# Reshaping a minibinder against a bacterial DUF6883 domain-containing protein

An arginine on a loop, next to a lysine and a histidine, marked the modelled binding site on this bacterial DUF6883 domain-containing protein. Facing it was a helical minibinder of 76 residues. All structures and binding outcomes here were predicted by a computer model, and none was measured.

Target sequence: MQIPNFDLAIIEKSKIIDYLLNINHKRGGSKAKILLNYGYSPENWQQLESDIRKFHLNAEVSIIKETSYGIRYEIISEILTPIHKPLLMKSVWQIDKGTEIPRLITMIPE

Starting binder: QSIEEIARKKLSKLSKEDLDELEKLYYGDIEKFEDEVYDYFKKVASGEILAKLIFMIESMRFDDVFEEVLEERKKQ

In silico complex, binder last:
């Protein structure tokens, strides 16, 4: 079962550029260091967005958590990265209470 | 003791009001949630333990730790 309205899912540009791919992030940028080692870059940030849609939003949901703030969906799936090596990642999505459109919360390498 | 247990103990010392605010951030603005937890850990840990706590904030296991703390709050 895929996330409801996965075709409409929101992935904010700032989440990709200012967080996921930001090696200078306040907290050390550990996710960015991993992602850059797999061939992603801020200059080609669209590739990461495209791969999240292709490999995670099209995948089956692994975990569903209902909360008073909405519904969280977790997807664990391999992404075939630009250097042609698979990277297992977890993505976290949320449909806020009273809404219907999922938004990307975070991505975490396994 | 594991870094997860250390994090759980430190988060459990926060007041109910502080945990309620963190819960709102956790579900509403995850990046600000992570910043607030980061600032808290800097106040209550140092050295290698602090480095491990900071690294764990963005790990898959931290979600479980924080959610356990929230559940324990309900018993208060």
């Amino acid at each position: 079962m895929q996330i409801p309205n996965f075709d409409l899912a929101i992935i904010e540009k700032s989440k990709i550029i200012d967080y996921l791919l930001n090696i200078n992030h306040k907290r050390g940028g550990s996710k960015a260091k991993i992602l850059l080692n797999y061939g992603y870059s801020p200059e080609n940030w669209q590739q990461l967005e495209s791969d999240i849609r292709k490999f995670h939003l099209n995948a089956e949901v692994s975990i569903i958590k209902e909360t008073s703030y909405g519904i969280r969906y977790e997807i664990i799936s391999e992404i075939l990265t630009p250097i042609h090596k698979p990277l297992l990642m977890k993505s976290v999505w949320q449909i806020d209470k009273g809404t219907e459109i999922p938004r990307l919360i975070t991505m975490i390498p396994e | 003791q594991s870094i997860e247990e250390i994090a759980r103990k430190k988060l459990s010392k926060l007041s109910k009001e502080d945990l309620d605010e963190l819960e709102k951030l956790y579900y509403g603005d995850i990046e600000k949630f992570e910043d607030e937890v980061y600032d808290y850990f800097k106040k209550v840990a140092s050295g290698e333990i602090l480095a491990k706590l900071i690294f764990m904030i963005e790990s898959m296991r931290f979600d479980d730790v924080f959610e356990e703390v929230l559940e324990e709050r309900k018993k208060q």

In the starting complex that arginine, target R27, formed salt bridges with binder E34, D35 and E58. Binder helix 2 lay against target Y69 and R72, helix 3 reached target K15, Y19 and I105, and helix 5 met target K65. Each candidate was made from, and compared with, the parent sequence, meaning the best design at that point.

## E58R and S59N

The candidate carrying E58R and S59N, both in helix 4, scored far below the starting binder. E58 had paired with target R27 and rested against target K31, while S59 only grazed target I108. The model could not place the new binder reliably. An arginine facing two positive side chains plausibly caused repulsion, although the two substitutions were not separated.

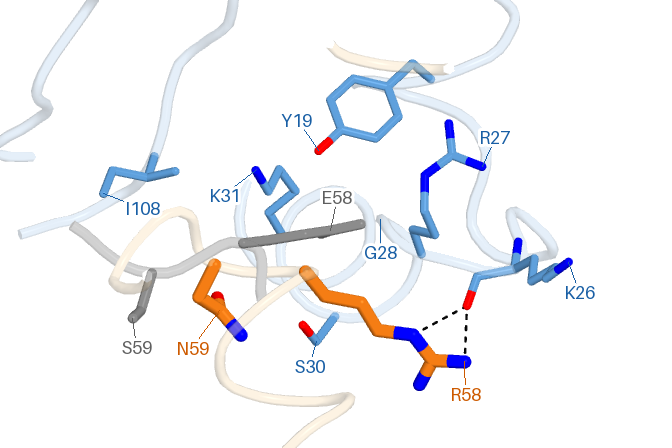
E58R and S59N near target Y19, K26, R27, S30, K31 and I108, with old side chains in gray, new ones in orange and target residues in blue. Each close-up shows one of several predicted models, with close polar atoms joined by dashes; the text goes by what most predictions agree on, which may be fewer bonds.

## I30Y, K42D and R73L

Together, I30Y, K42D and R73L were predicted to boost binding. In helix 3, I30 had touched target I105, and the larger tyrosine covered both I105 and T106 on that strand. Positions 42 (helix 3) and 73 (helix 5) made no lasting target contact before or after. Elsewhere, binder D64 gained a salt bridge to target K65, and binder K24 lost its packing against target Y69. The ring's wider reach was a plausible cause, though not an isolated one. All three substitutions entered the parent sequence.

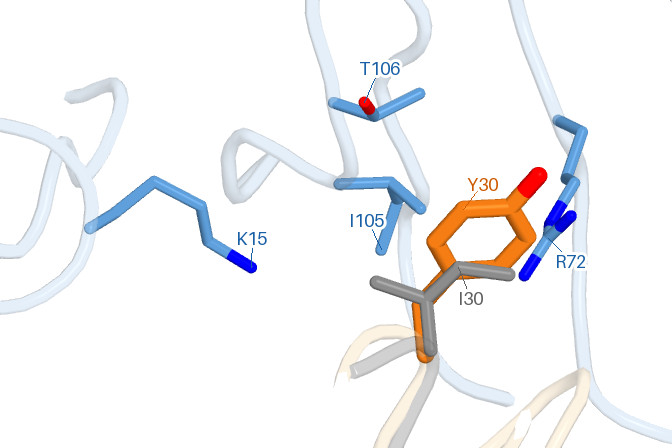
I30Y beside target K15, R72, I105 and T106.

## Y30L

Y30L was predicted to be severely damaging. Leucine still lay against target I105 and T106, but the salt bridge from binder D64 to target K65 disappeared. Reaching the same neighbours was apparently not enough, and a broad, flat ring may have fitted this strand better than a branched side chain. The parent sequence kept Y30.

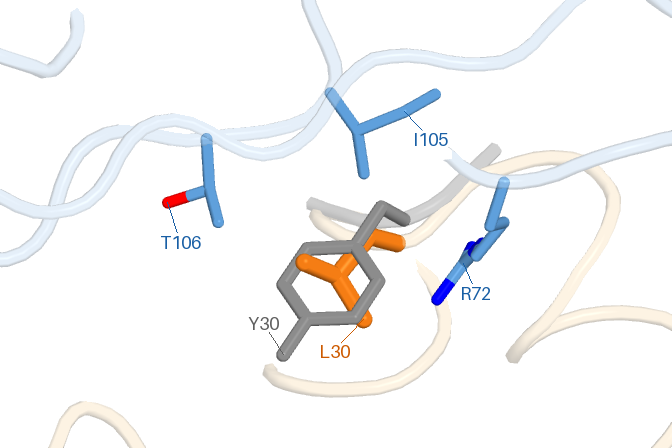
Y30L with target R72, I105 and T106.

## M60G

The loop substitution M60G scored above the parent sequence and was carried forward. Methionine had packed against target K90, V92 and I108, whereas glycine merely brushed I108. Nearby, binder E58 shifted its packing from target K31 to R27. Lost contacts do not readily explain a gain, but glycine allows unusual backbone angles and may have let the end of helix 4 settle more comfortably.

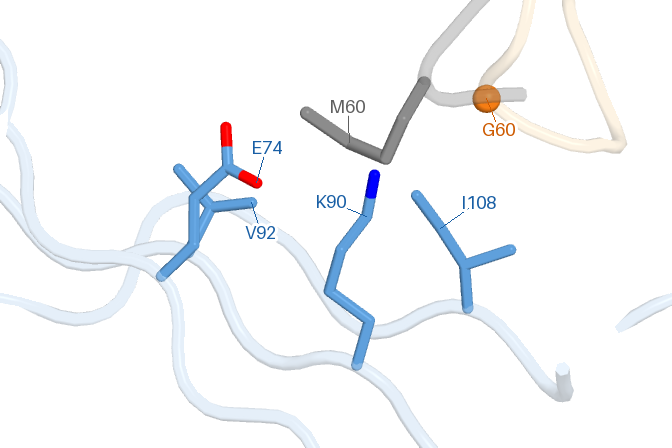
M60G facing target E74, K90, V92 and I108.

## E31P and K43E

Combining E31P and K43E in helix 3 was predicted to diminish binding. Proline kept E31's contact with target Y19 but lost its salt bridge to target K15, and binder E34 and D35 lost their bridges to target R27. New contacts, including a bridge from E34 to target K31, did not compensate. Position 43 had no stable target contact in either form, so suspicion fell on proline, which removes the charge and tends to distort helices.

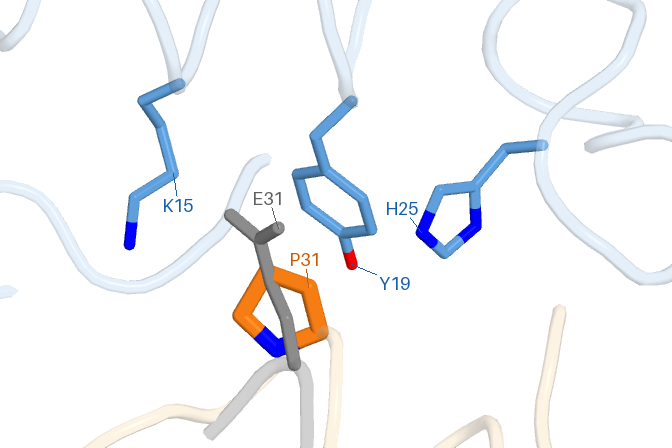
E31P near target K15, Y19 and H25.

## E58M

With E58M alone, the candidate scored below the parent sequence. The helix 4 glutamate had both packed against target R27 and formed salt bridges with target R27 and K31. Methionine preserved only the packing, which suggested that this basic patch rewarded negative charge as well as a snug fit.

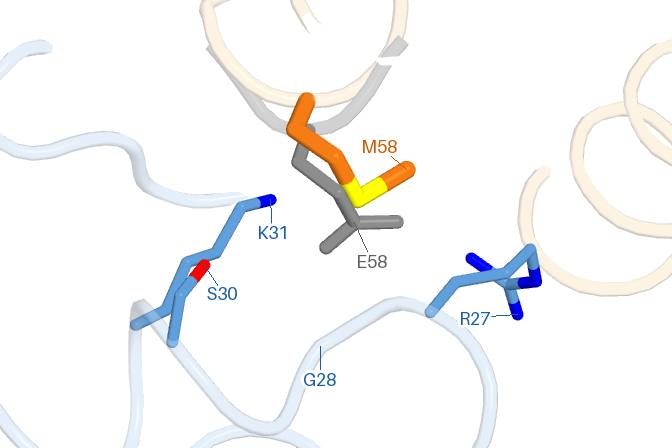
E58M among target R27, G28, S30 and K31.

## Y30E

Predicted binding diminished sharply with Y30E. Tyrosine had spanned target I105 and T106, but the glutamate variant yielded no dependable complex to inspect. A carboxylate is costly to strip of water, so it was probably a poor replacement for a ring lying on an uncharged surface.

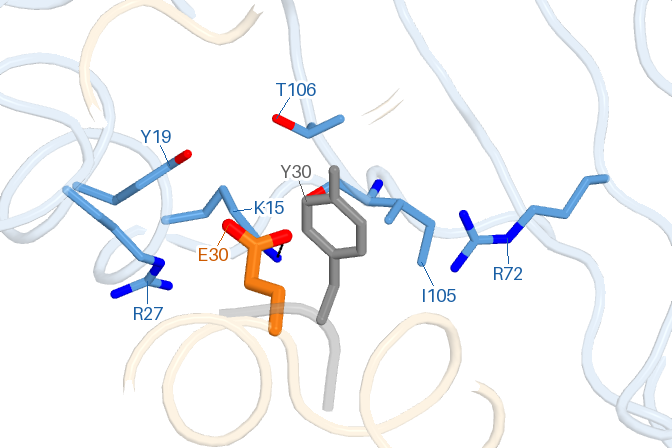
Y30E with target K15, Y19, R27, R72, I105 and T106.

## E23A and Y26I

The helix 2 pair E23A and Y26I was predicted to be highly damaging. E23 had leaned on target Y69, while Y26 lay against target R72 and hydrogen-bonded to it through the binder backbone. The candidate's position on the target was uncertain. Shorter side chains may have left this edge unsupported, but neither substitution could be blamed alone.

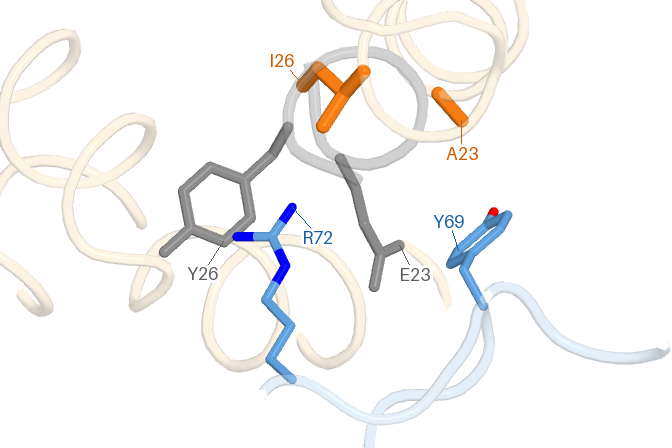
E23A and Y26I opposite target Y69 and R72.

## S59W and E67W

Two tryptophans, S59W in helix 4 and E67W in helix 5, left the candidate scoring far below the parent sequence. S59 had sat just within reach of target I108, and E67 had paired with target K65. No convincing bound arrangement emerged. Crowding at position 59, loss of the charge pair at 67, or both could have been responsible.

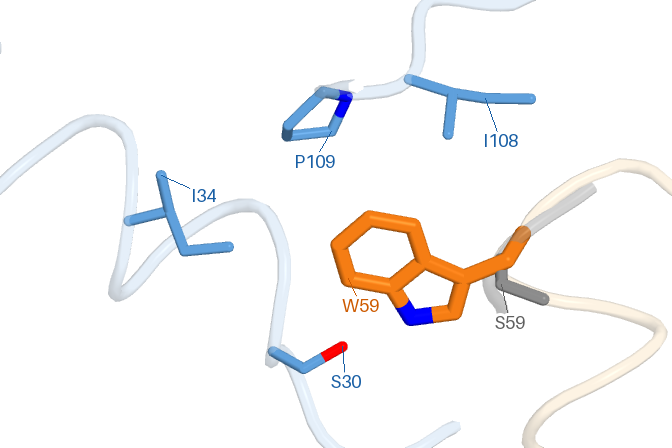
S59W near target S30, I34, I108 and P109.

## E23I and Y26Q

E23I with Y26Q was predicted to diminish binding greatly. The original residues had met target Y69 and R72 respectively, and again the model could not settle on a complex without them. Both pairs of substitutions at these positions removed an acid and an aromatic ring. Tyrosine can lie flat against arginine, which made Y26 an attractive explanation, but its role remained entangled with that of E23.

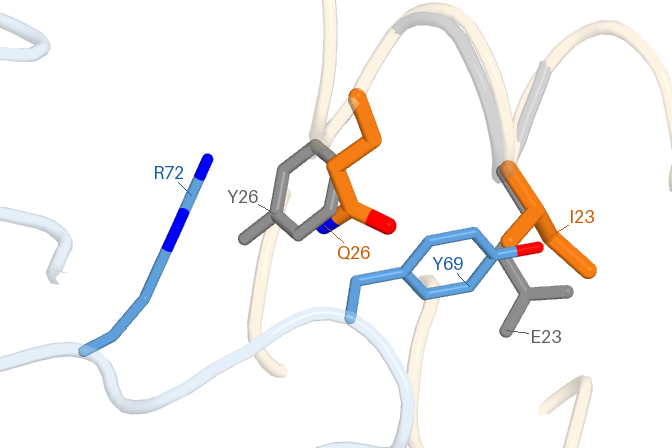
E23I and Y26Q beside target Y69 and R72.

## Y30Q and E31R

The adjacent helix 3 substitutions Y30Q and E31R scored far below the parent sequence. They removed the ring covering target I105 and T106 and reversed the charge that had paired with target K15. The resulting complex was too uncertain to read contacts from. Either change could have mattered, in keeping with the earlier losses at both positions.

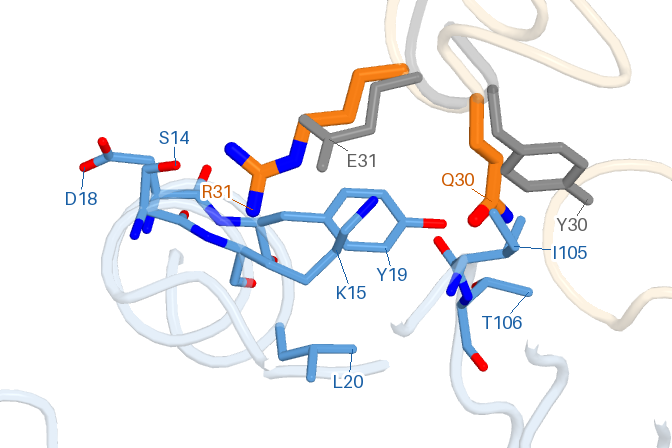
Y30Q and E31R laid onto the earlier design's pose, near target K15, D18, Y19, I105 and T106.

## E58Q

E58Q was predicted to be damaging. Glutamine still lay against target R27 and added a hydrogen bond to the backbone of target K26, while binder Y26 gained one to target R72. However, the salt bridges to target R27 and K31 were gone. Because glutamine is close to glutamate in shape but neutral, this result pointed to charge more directly than E58M had.

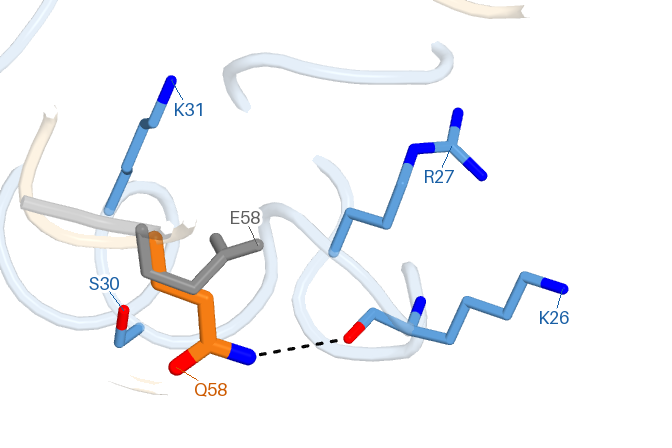
E58Q among target K26, R27, S30 and K31.

## F33W and I57V

F33W in helix 3 and I57V in helix 4 were predicted to be advantageous together, and both joined the parent sequence. Position 33 had no persistent target contact with either ring, and valine gave up I57's faint touch on target R27. The larger changes were indirect: binder E34 and D35 lost their salt bridges to that arginine, D42 formed one, and I54 packed against it. E34 paired with target K31 instead. Altered packing within the binder may have repositioned the helices, though the share of each substitution was unknown.

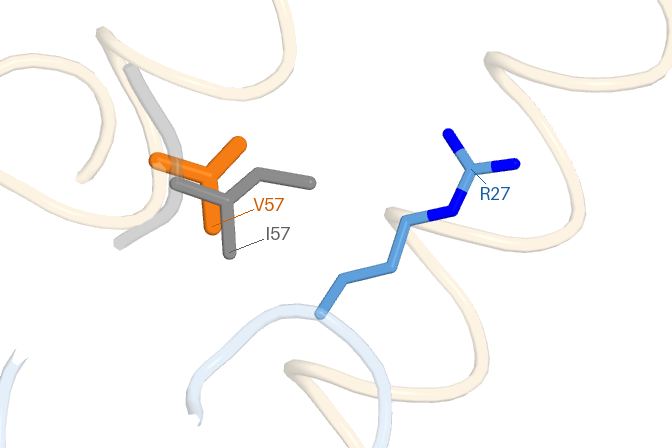
I57V beside target R27.

## Y27Q, G28D and K74Y

The candidate with Y27Q, G28D and K74Y scored far below the parent sequence. In helix 2, Y27 had nestled among target T67, Y69 and R72, with its backbone hydrogen-bonded to target Q94 and R103. Glutamine retained only the Y69 contact and the R103 bond. D28 lost glycine's light touch on target R103, position 74 in helix 5 stayed out of the interface, and binder E58 lost a hydrogen bond to target S30. The missing ring seemed the likeliest cause, but it was not tested alone.

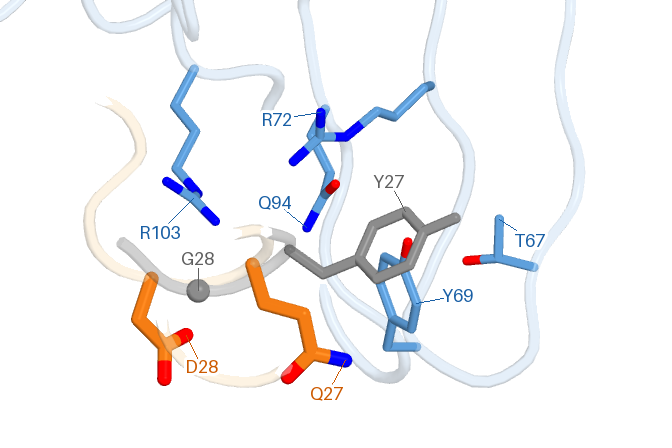
Y27Q and G28D with target T67, Y69, R72, Q94 and R103.

## K24E

K24E was predicted to be tolerated, scoring about level with the parent sequence. The helix 2 lysine had scarcely reached target Y69, and glutamate packed against it. Neither the closer contact nor the reversed charge brought a clear benefit at this peripheral position, so K24 stayed.

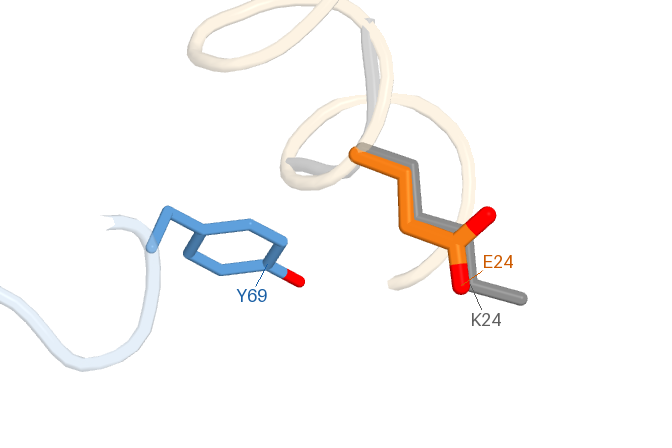
K24E next to target Y69.

## G28A, E34R and I54E

Taken together, G28A, E34R and I54E were predicted to be strongly damaging. In helix 2, alanine skimmed target R103 much as glycine had. In helix 3, R34 kept the hydrogen bond and packing with target Y19, but placed a positive charge beside target K31, formerly a salt-bridge partner. In helix 4, E54 lost most of isoleucine's contact with target R27. Repulsion and lost packing probably outweighed a new hydrogen bond from binder Y38 to that arginine's backbone.

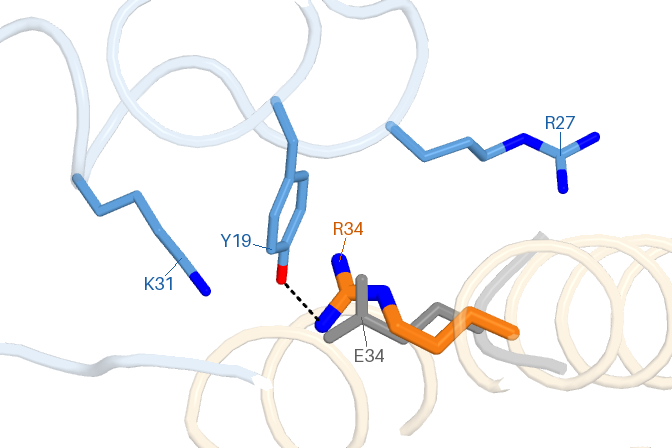
E34R near target Y19, R27 and K31.

## The final design: I30Y, F33W, K42D, I57V, M60G and R73L

The best design was the candidate that added F33W and I57V to the inherited I30Y, K42D, R73L and M60G. It scored far above the starting binder, and its interface was modelled with confidence.

Final binder: QSIEEIARKKLSKLSKEDLDELEKLYYGDYEKWEDEVYDYFDKVASGEILAKLIFMVESGRFDDVFEEVLEELKKQ

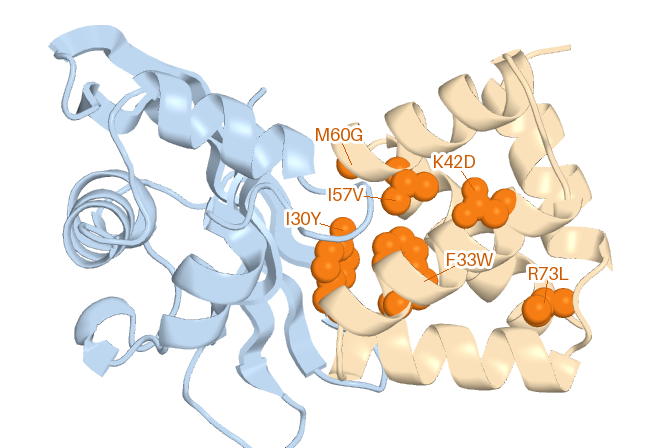
The whole final complex, with the target in pale blue, the binder in pale orange and side chains that differ from the start as orange spheres.

## What this target wants from a binder

The predictions favored aromatic side chains against the target's strands and the adjoining loop. Binder Y30 covered target I105 and T106, and single substitutions to leucine or glutamate were both very costly. Binder Y27 sat among target T67, Y69 and R72, flanked by binder Y26 and E23, although the evidence for these three came only from combined substitutions.

Toward the target's lysines and loop arginine, the predictions favored acids. In the final model, binder E31 paired with target K15, E34 with target K31, D39 with target K26, D42 with target R27, and D64 and E67 with target K65. Binder Y38 and I54 also gave the arginine a nonpolar surface to rest on. Glutamate was preferred to methionine or glutamine at binder position 58, even though it ended up contacting target G28 and S30 instead of forming salt bridges. In the binder loop, glycine was preferred to methionine at position 60.

The changes to avoid, on these predictions, were removing the interface tyrosines and neutralizing or reversing the acids that faced basic target residues. Proline at binder position 31 and tryptophans at 59 and 67 were also suspect, though each was tried only alongside another substitution.